User: The target is butyrate--acetoacetate CoA-transferase subunit A, from Bacillota.

Target sequence: MSKVVTAKEAVSHIKDGDVLLIGGFLQGGIPDVLVGAVLETDAKNLTIVSNDTGTAETNIIKLQQAGKVSKVMATYIGANPETGRMMIEDPTSVQLFPQGTLAEKIRAGGAGIAAFLTPTGVGTIVEEGKQKMELNGREYLLETALRGNVALVHASVADEFGNCFMRGSTKNFNAIMPAACDYVAVEAEKIVPVGELDPELVTVPGIFVDAVVKVGE

Starting minibinder: GRVLANLLVEIARRALPGKGVSEEEFEALRAALEEAVDAGDLARARQIMRDFLGEEFDPSVEFMVSVAIQLYQVAGDDDEEQRRLFRHYLRNR

Here is the predicted structure of the unmutated complex.
Amino acid sequence: MSKVVTAKEAVSHIKDGDVLLIGGFLQGGIPDVLVGAVLETDAKNLTIVSNDTGTAETNIIKLQQAGKVSKVMATYIGANPETGRMMIEDPTSVQLFPQGTLAEKIRAGGAGIAAFLTPTGVGTIVEEGKQKMELNGREYLLETALRGNVALVHASVADEFGNCFMRGSTKNFNAIMPAACDYVAVEAEKIVPVGELDPELVTVPGIFVDAVVKVGE
Amino acid sequence: GRVLANLLVEIARRALPGKGVSEEEFEALRAALEEAVDAGDLARARQIMRDFLGEEFDPSVEFMVSVAIQLYQVAGDDDEEQRRLFRHYLRNR
């Protein structure tokens, strides 16, 4: 069965209070068509988990301006003035992470790994509320897995069953988020028939994908 | 730029406890950072910190520097707001 749908259909499963994992990296691989489609839904009280909250020209800011977002979990927010406004009004509405830590929490969530130890963040606010452990004379934080309700990710190529190829820097968060979520929508620059995507290039297997949307549709 | 430059120097001091760095060296660092921040060149400010700290610029220090710069971007020219956000997110700074 083909998983190709409209952007509206792809985001129709998002509910109030959902945790959205949004792929991309500030200058590339942002699933901006899917994020824009969320604006047309009634969903609110959303938590956004992403590497960054984009810029004034991308669609995460529009979700925030529409009052749909109550919490942000990210590594970088400096290019989005609406996330800055949220932080000024209520610093607890924005949680910042070391990039490697956020990526590994998501990877652990997708792999069914409950927790891991990292020295990153010891002695910073990241440590607050977390268990510390000493191993071989060095301190580590116990970090727990992170999962979401819905993943919105960008692929360079997808087939109709949701097998995805993600080129270069697009791969980062886009590649690890699908396994960490209950529902996965992919926006693809190009959609090809089943069988035409080289199996050796598949970054995200179609078994993780629920919906595929063509960019520019 | 002076509030952010001072904070970045404090981060550097914590990363180099008791190790042979003179007050003249820290003042040169502060001045270079303030110049970069006032020029709007926050990438250069980050690079100055990396060059100064060398191997002591580990992922935790990198995180603190990144957060400090982002809080500066959020608060803009409002020194009191900068200090408020710095206290909240960087704790003991």
């Amino acid at each position: 069965m083909s998983k190709v749908v409209t952007a509206k259909e792809a985001v129709s499963h998002i509910k109030d209070g959902d945790v959205l994992l949004i792929g991309g990296f500030l200058q590339g691989g942002i699933p901006d068509v899917l994020v824009g489609a969320v604006l047309e839904t009634d969903a609110k009280n959303l938590t956004i988990v992403s590497n960054d909250t984009g810029t004034a020209e991308t669609n995460i800011i529009k979700l925030q301006q529409a009052g749909k977002v109550s919490k942000v979990m990210a590594t970088y927010i400096g290019a989005n003035p609406e996330t800055g406004r949220m932080m000024i009004e209520d610093p607890t509405s924005v949680q910042l992470f070391p990039q490697g830590t956020l990526a590994e929490k998501i990877r652990a969530g997708g792999a069914g790994i409950a927790a891991f130890l990292t020295p990153t963040g010891v002695g910073t606010i990241v440590e607050e509320g977390k268990q510390k452990m000493e191993l071989n004379g060095r301190e580590y934080l116990l970090e727990t897995a992170l999962r979401g309700n819905v993943a919105l990710v960008h692929a360079s190529v997808a087939d109709e069953f949701g097998n995805c190829f993600m080129r270069g820097s697009t791969k980062n968060f886009n590649a690890i988020m699908p396994a960490a979520c209950d529902y996965v929508a992919v926006e693809a620059e190009k959609i090809v028939p089943v069988g035409e995507l080289d199996p050796e290039l598949v970054t995200v297997p179609g078994i993780f994908v629920d919906a595929v949307v063509k960019v520019g549709e | 730029g002076r509030v952010l430059a001072n904070l970045l120097v404090e981060i550097a001091r914590r990363a180099l406890p008791g190790k042979g760095v003179s007050e003249e060296e820290f003042e040169a660092l502060r001045a270079a950072l303030e110049e970069a921040v006032d020029a709007g060149d926050l990438a250069r400010a980050r690079q100055i910190m990396r060059d100064f700290l060398g191997e002591e610029f580990d992922p935790s220090v990198e995180f603190m520097v990144s957060v400090a710069i982002q809080l500066y971007q959020v608060a803009g020219d409002d020194d009191e707001e900068q200090r408020r956000l710095f206290r909240h997110y960087l704790r003991n700074r």

Advisor: All structures and binding changes here are computed predictions, not laboratory measurements.

User: With the starting binder as the template, what does Leu71Phe do?

Advisor: Leu71, on the binder's fourth helix, rests against target Met87. The mutant underperforms in silico. Phenylalanine still meets Met87, but contacts with target Ile88, Leu96 and Thr120 are lost elsewhere, suggesting that the ring's bulk disturbs the surrounding fit.

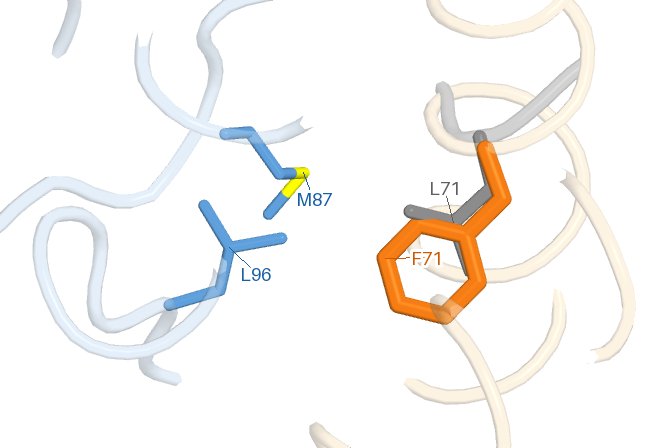
Leu71Phe, with the old side chain in gray, the new one in orange, and target Met87 and Leu96 in blue. The close-ups each come from a single predicted structure, whose polar contacts are dashed; some don't hold up in repeat predictions, and the text doesn't count them.

User: What about Leu85Ala/Tyr89Met?

Advisor: Both sit on the binder's fifth helix. Leu85 grazes target Met87 and Ile88, while Tyr89 lies against target Met87 and Pro91 and hydrogen-bonds to the target backbone at Pro91 and Val94. This mutant is predicted to bind far more weakly. The binder shifts, with Ala85 meeting target Pro91 and Met89 meeting target Met87, Val94 and Leu96. Losing either original side chain could have unseated the helix.

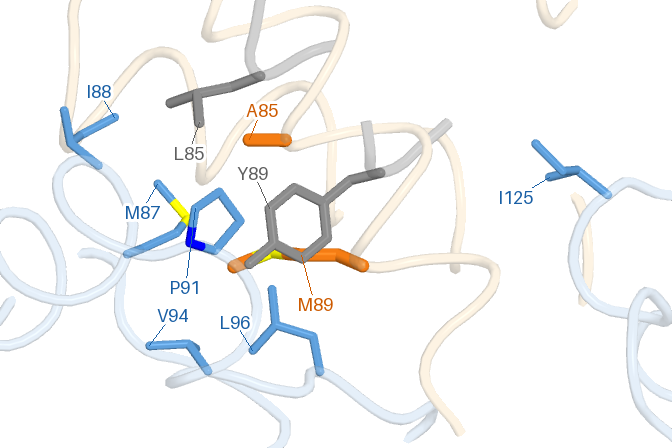
Leu85Ala/Tyr89Met with target Met87, Ile88, Pro91, Val94 and Leu96.

User: How does Glu81Thr/Arg91Pro fare?

Advisor: Binder Glu81, on the fifth helix, touches target Ile88, and binder Arg91, in the following loop, forms a salt bridge with target Glu128. The mutant outperforms the template in silico and replaces it. Thr81 keeps the Ile88 contact, the new proline only brushes target Ile125 and Glu128, and binder Phe63 gains contact with Ile125. The salt bridge appears dispensable, though neither edit can be credited alone.

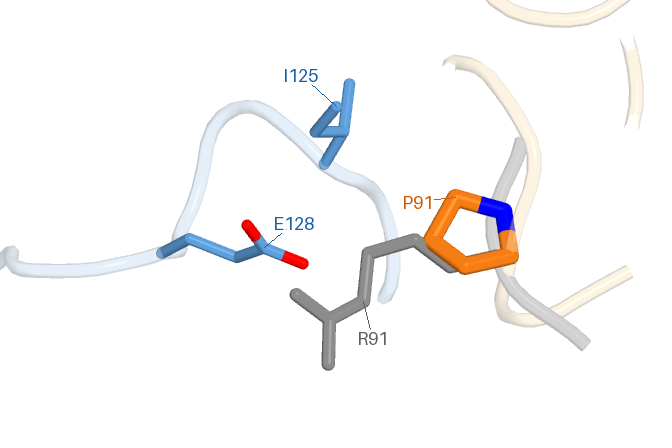
Arg91Pro with target Ile125 and Glu128.

User: And Met64Thr/Thr81Phe?

Advisor: Met64, on the binder's fourth helix, leans on target Thr124, and Thr81 on target Ile88. Predicted binding is weaker. Phe81 retains its partner, but Thr64 scarcely reaches Thr124, and other fourth-helix contacts with target Met87, Leu96 and Thr124 disappear. The shorter threonine may loosen that helix, or the new ring may displace it.

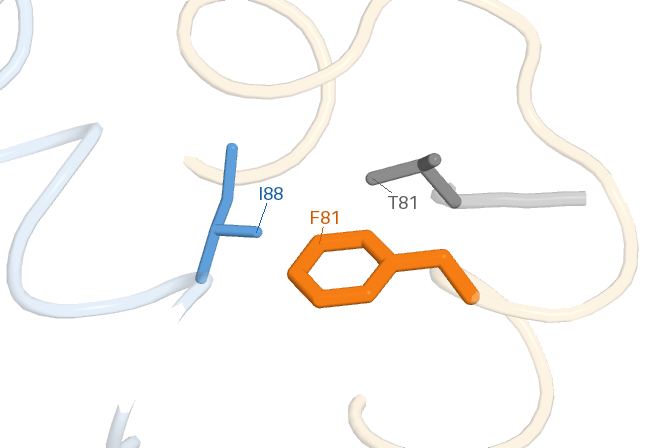
Thr81Phe beside target Ile88.

User: What happens with Tyr89Phe?

Advisor: In this template, binder Tyr89 touches target Met87, Pro91 and Leu96, alongside its hydrogen bonds to the target backbone. Predicted binding is essentially unchanged, and the template keeps tyrosine. Phenylalanine holds on to Met87 and Pro91 without those bonds, so the hydroxyl seems to add little.

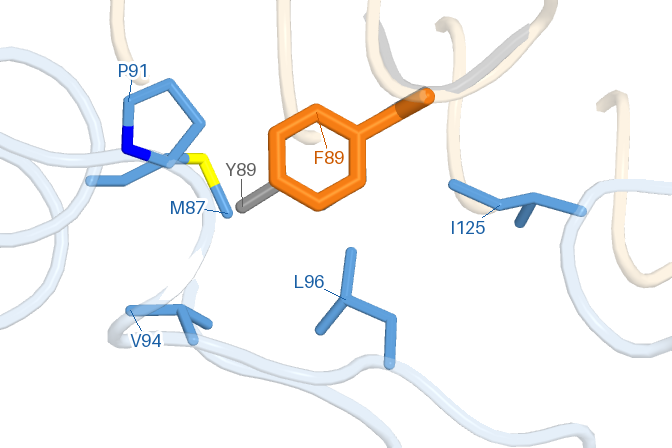
Tyr89Phe among target Met87, Pro91, Val94 and Leu96.

User: What does Gln70Ile do?

Advisor: Gln70, on the binder's fourth helix, hydrogen-bonds to the target backbone at Thr75 and Ile77 and lies against Tyr76 in the same loop. The mutant is predicted to bind more weakly. Isoleucine touches Tyr76 and Ile77, but nonpolar contact apparently cannot replace the amide's bonds.

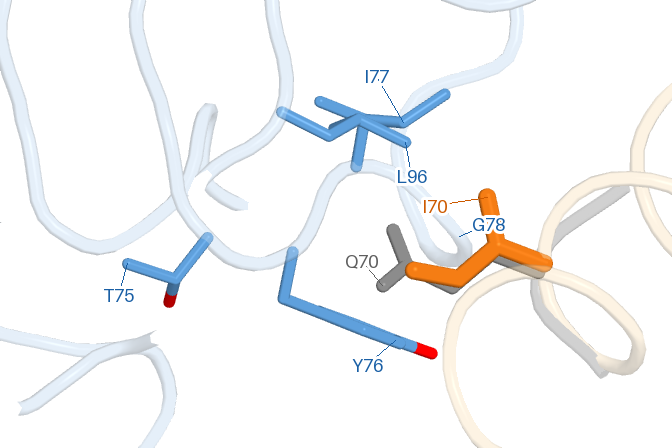
Gln70Ile with target Thr75, Tyr76, Ile77 and Gly78.

User: How about Asp38Glu/Leu71Ala?

Advisor: Asp38, on the binder's second helix, has no lasting contact with the target, while Leu71 meets target Met87. The mutant comes out about level in silico, so neither edit is kept. Neither new residue steadily engages the target. Leucine's contact may be dispensable, or offset by new contacts elsewhere with target Tyr76 and Ile125.

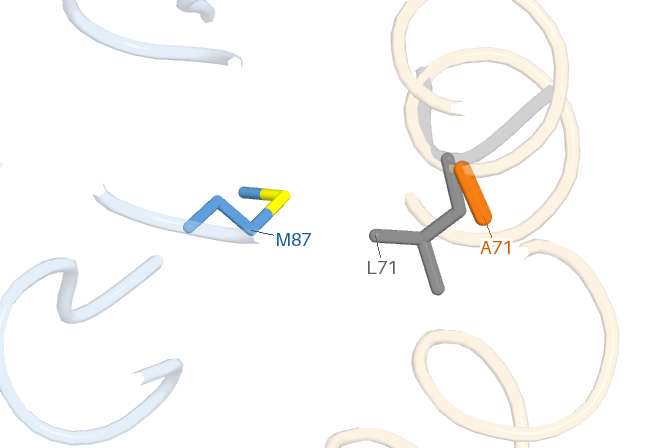
Leu71Ala near target Met87.

User: And Pro59Tyr/Tyr89Trp?

Advisor: Pro59, on the binder's fourth helix, sits against target Thr120, and Tyr89 covers the target patch around Met87 and Pro91. The pair underperforms by a wide margin in silico. Tyr59 only skims Thr120, while Trp89 contacts target Met87, Val94, Gln95 and Leu96 but gives up target Pro91 and the backbone bonds. The larger ring may fit poorly, though replacing the proline could also matter.

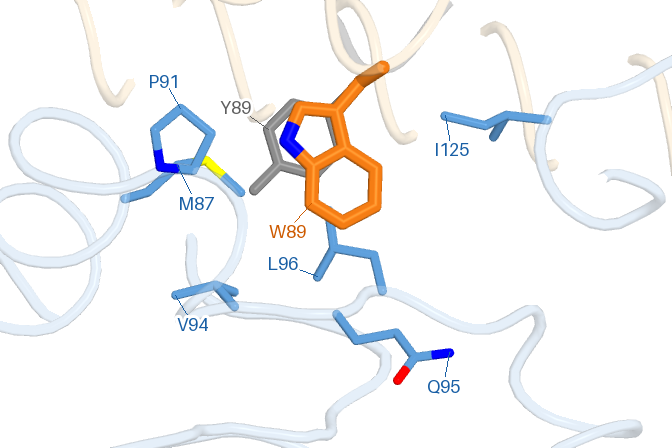
Tyr89Trp with target Met87, Pro91, Val94, Gln95 and Leu96.

User: What comes of Met64Tyr/Asn92Thr?

Advisor: Binder Met64 contacts target Thr124, and Asn92, in the binder's terminal loop, grazes target Gly123. Much weaker binding is predicted. Tyr64 still meets Thr124, and Thr92 has no stable partner. These small contact changes do not explain so large a drop.

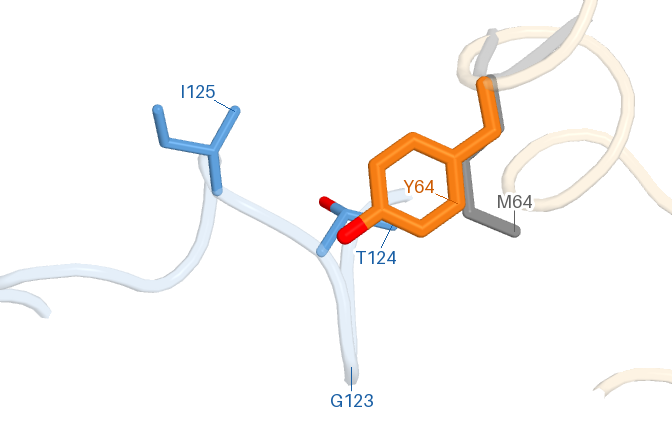
Met64Tyr beside target Gly123, Thr124 and Ile125.

User: How does Val74Ser compare?

Advisor: Val74, on the binder's fourth helix, nestles against Gly84, Met87 and Ile88 of a target helix. In silico, the mutant underperforms the template. Serine keeps only Gly84, probably because it is too small and polar to cover the hydrophobic side chains.

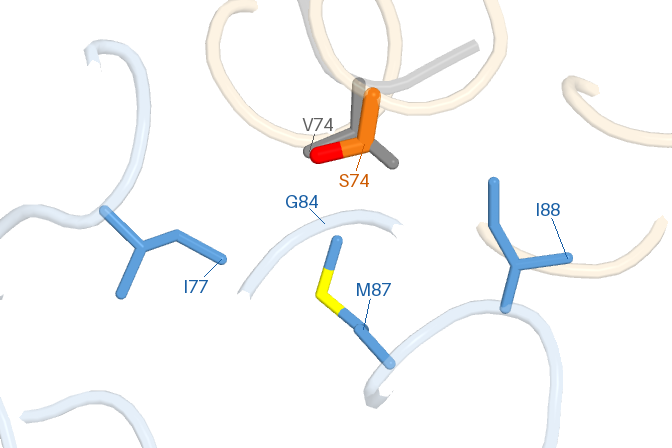
Val74Ser with target Gly84, Met87 and Ile88.

User: What about Gln70Asn?

Advisor: Binder Gln70 bonds to the target backbone at Thr75 and Ile77. This mutant is predicted to bind far more weakly. Asparagine still touches target Tyr76, but bonds to target Ile77 and Gly78. Its amide is on a shorter arm, so reach and bond geometry seem to matter more than polarity alone.

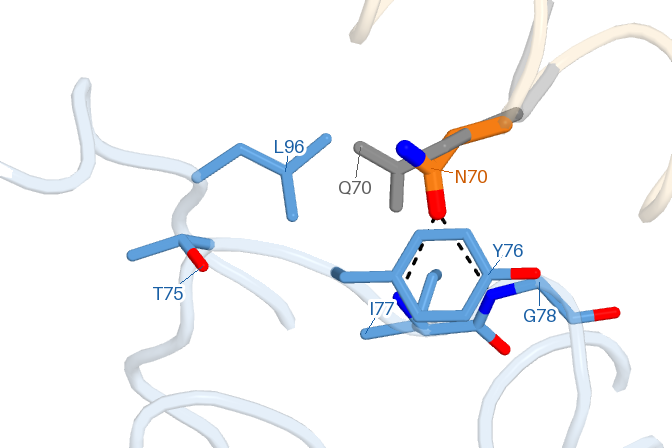
Gln70Asn alongside target Thr75, Tyr76, Ile77 and Gly78.

User: And Gln70Val/Asn92Thr?

Advisor: Binder Gln70 engages that same target loop, and Asn92 lightly touches target Gly123. The mutant underperforms in silico. Val70 meets target Tyr76 and Ile77 without hydrogen bonds, Thr92 makes no steady contact, and contacts with target Met87, Thr120 and Ile125 lapse elsewhere. The resemblance to Gln70Ile suggests that the missing amide contributes, although the two edits are not separated.

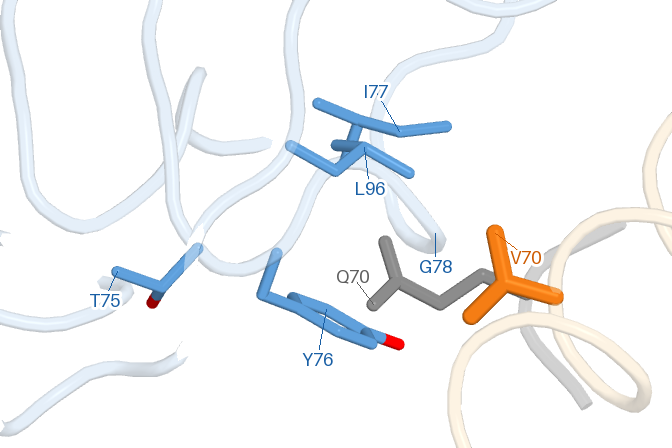
Gln70Val with target Thr75, Tyr76, Ile77 and Gly78.

User: What does Leu71Ile do?

Advisor: Binder Leu71 rests on target Met87. The mutant is predicted to bind more tightly and becomes the template. Isoleucine only brushes Met87, so added contact does not explain the gain. Its shape may simply sit more comfortably between the neighbouring side chains.

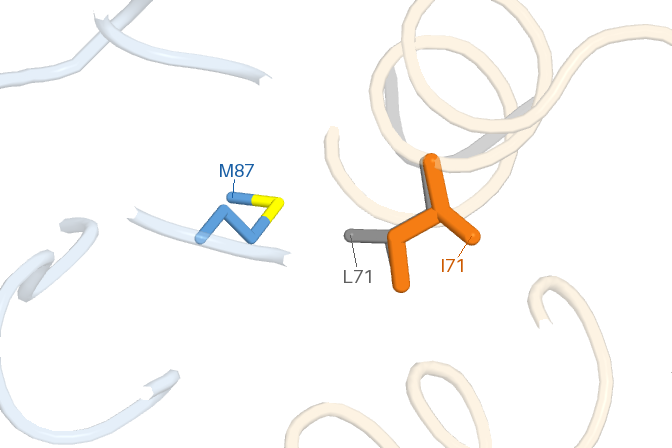
Leu71Ile near target Met87.

User: How does Gln73Phe/Tyr89Met fare?

Advisor: Gln73, on the binder's fourth helix, hydrogen-bonds to target Tyr76 and touches both it and target Gly78. Binder Tyr89 covers target Met87, Pro91 and Leu96. Predicted binding weakens sharply. Phe73 finds no steady partner, and Met89 keeps Met87 and Leu96 but loses target Pro91 and the backbone bonds. Both mutants carrying Met89 fall far behind, hinting that the ring matters, but each includes another edit.

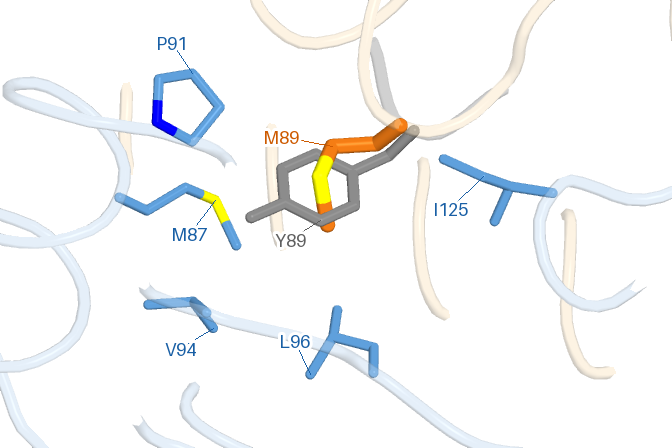
Tyr89Met among target Met87, Pro91, Val94 and Leu96.

User: What happens with Ile71Ser?

Advisor: Binder Ile71 makes glancing contact with target Met87. Serine underperforms in silico. It has no steady target contact, and contacts with target Pro91, Leu96 and Ile125 are lost elsewhere. Isoleucine may therefore help by positioning the binder residues around it.

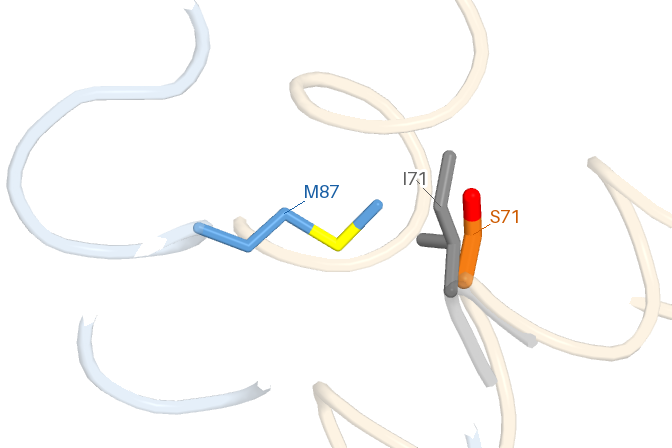
Ile71Ser with target Met87.

User: And Ile71Tyr?

Advisor: The edit again replaces the binder isoleucine that grazes target Met87. The mutant is predicted to bind much more weakly. Tyrosine meets Met87 more fully, but binder Phe63 loses target Thr124 and Ile125, and binder Val67 loses target Leu96. As with phenylalanine here, a ring seems to crowd the interface.

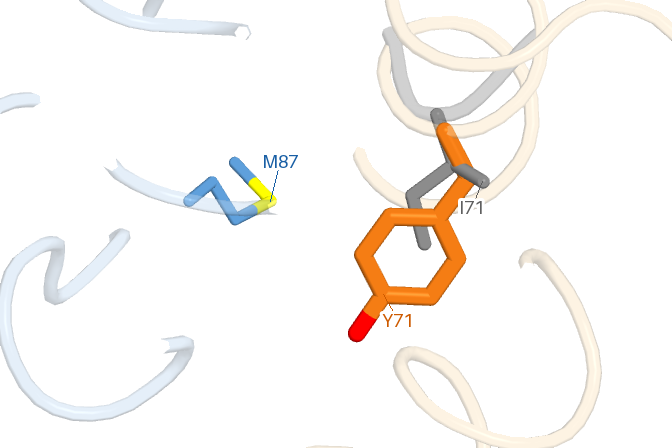
Ile71Tyr beside target Met87.

User: What about Ser60Ile/Leu85Gly?

Advisor: Ser60, on the binder's fourth helix, hydrogen-bonds to the backbone of target Gly121, and binder Leu85 now lies against target Met87 and Ile88. The mutant underperforms heavily in silico. Ile60 touches target Thr120 and Gly121 without that bond, and Gly85 hardly reaches Met87. The missing bond, the lost hydrophobic cover and glycine's tendency to destabilize helices could all contribute.

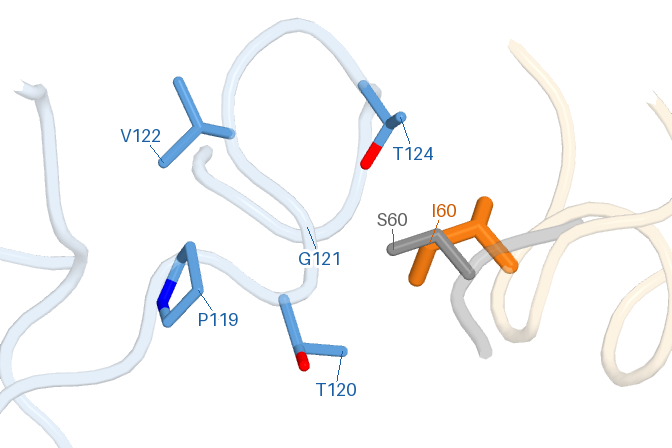
Ser60Ile with target Pro119, Thr120, Gly121 and Val122.

User: How does Phe63Leu/Met64His compare?

Advisor: Phe63, on the binder's fourth helix, spans target Leu96, Phe97, Pro98, Thr124, Ile125 and Val126, and binder Met64 adjoins Thr124. Far weaker binding is predicted. Leu63 retains only Pro98 and Thr124. His64 keeps Thr124 and bonds to the backbone of target Gly123, while binder Ser60 switches its bond from target Gly121 to Val122. Losing the ring's broad coverage is a plausible cause, though histidine may share the responsibility.

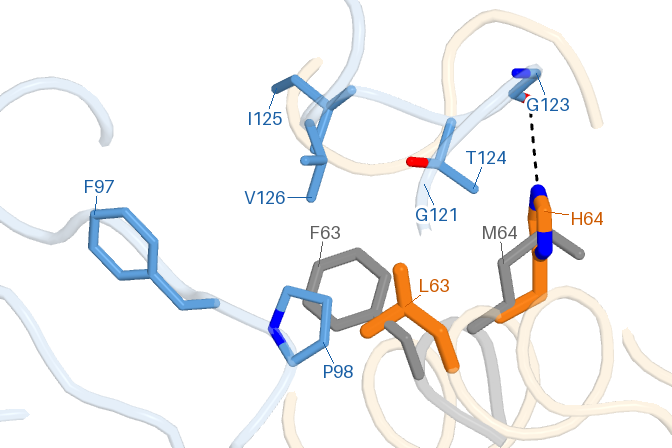
Phe63Leu/Met64His with target Phe97, Pro98, Gly123, Thr124, Ile125 and Val126.

User: Which design is best overall?

Advisor: The template carrying Leu71Ile/Glu81Thr/Arg91Pro is predicted to bind far more tightly than the starting binder, with a confidently modelled interface.

Its sequence: GRVLANLLVEIARRALPGKGVSEEEFEALRAALEEAVDAGDLARARQIMRDFLGEEFDPSVEFMVSVAIQIYQVAGDDDETQRRLFRHYLPNR

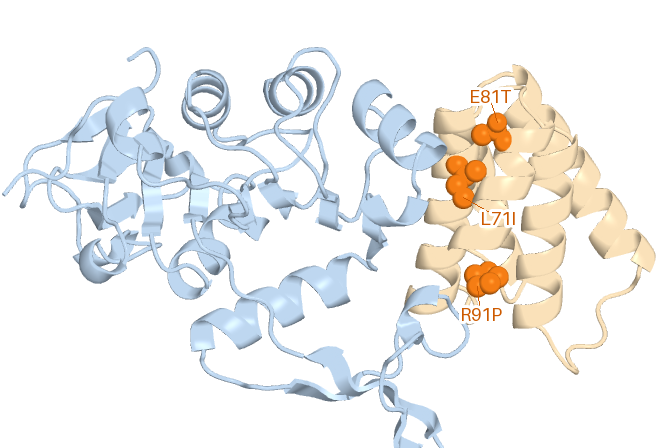
The whole final complex, with the target in pale blue, the binder in pale orange and the side chains that differ from the start as orange spheres.

User: What does this target want from a binder?

Advisor: The predictions favor a hydrophobic face on the binder's fourth and fifth helices, flanked by polar side chains that reach the target backbone. Single edits give the clearest evidence. They favor glutamine at binder position 70 for target Thr75 and Ile77, valine over serine at 74 for target Met87 and Ile88, and isoleucine at 71. At 89, tyrosine and phenylalanine serve about equally.

Paired edits give less certain support for keeping binder Pro59, Ser60, Phe63, Met64, Gln73 and Leu85, with Phe63 supplying broad aromatic coverage and Ser60 and Gln73 supplying hydrogen bonds. Binder Thr81 and Pro91 are favored together.

The predictions argue against aromatic rings or serine at binder position 71, shorter or nonpolar side chains at 70 and, more tentatively, methionine or tryptophan at 89.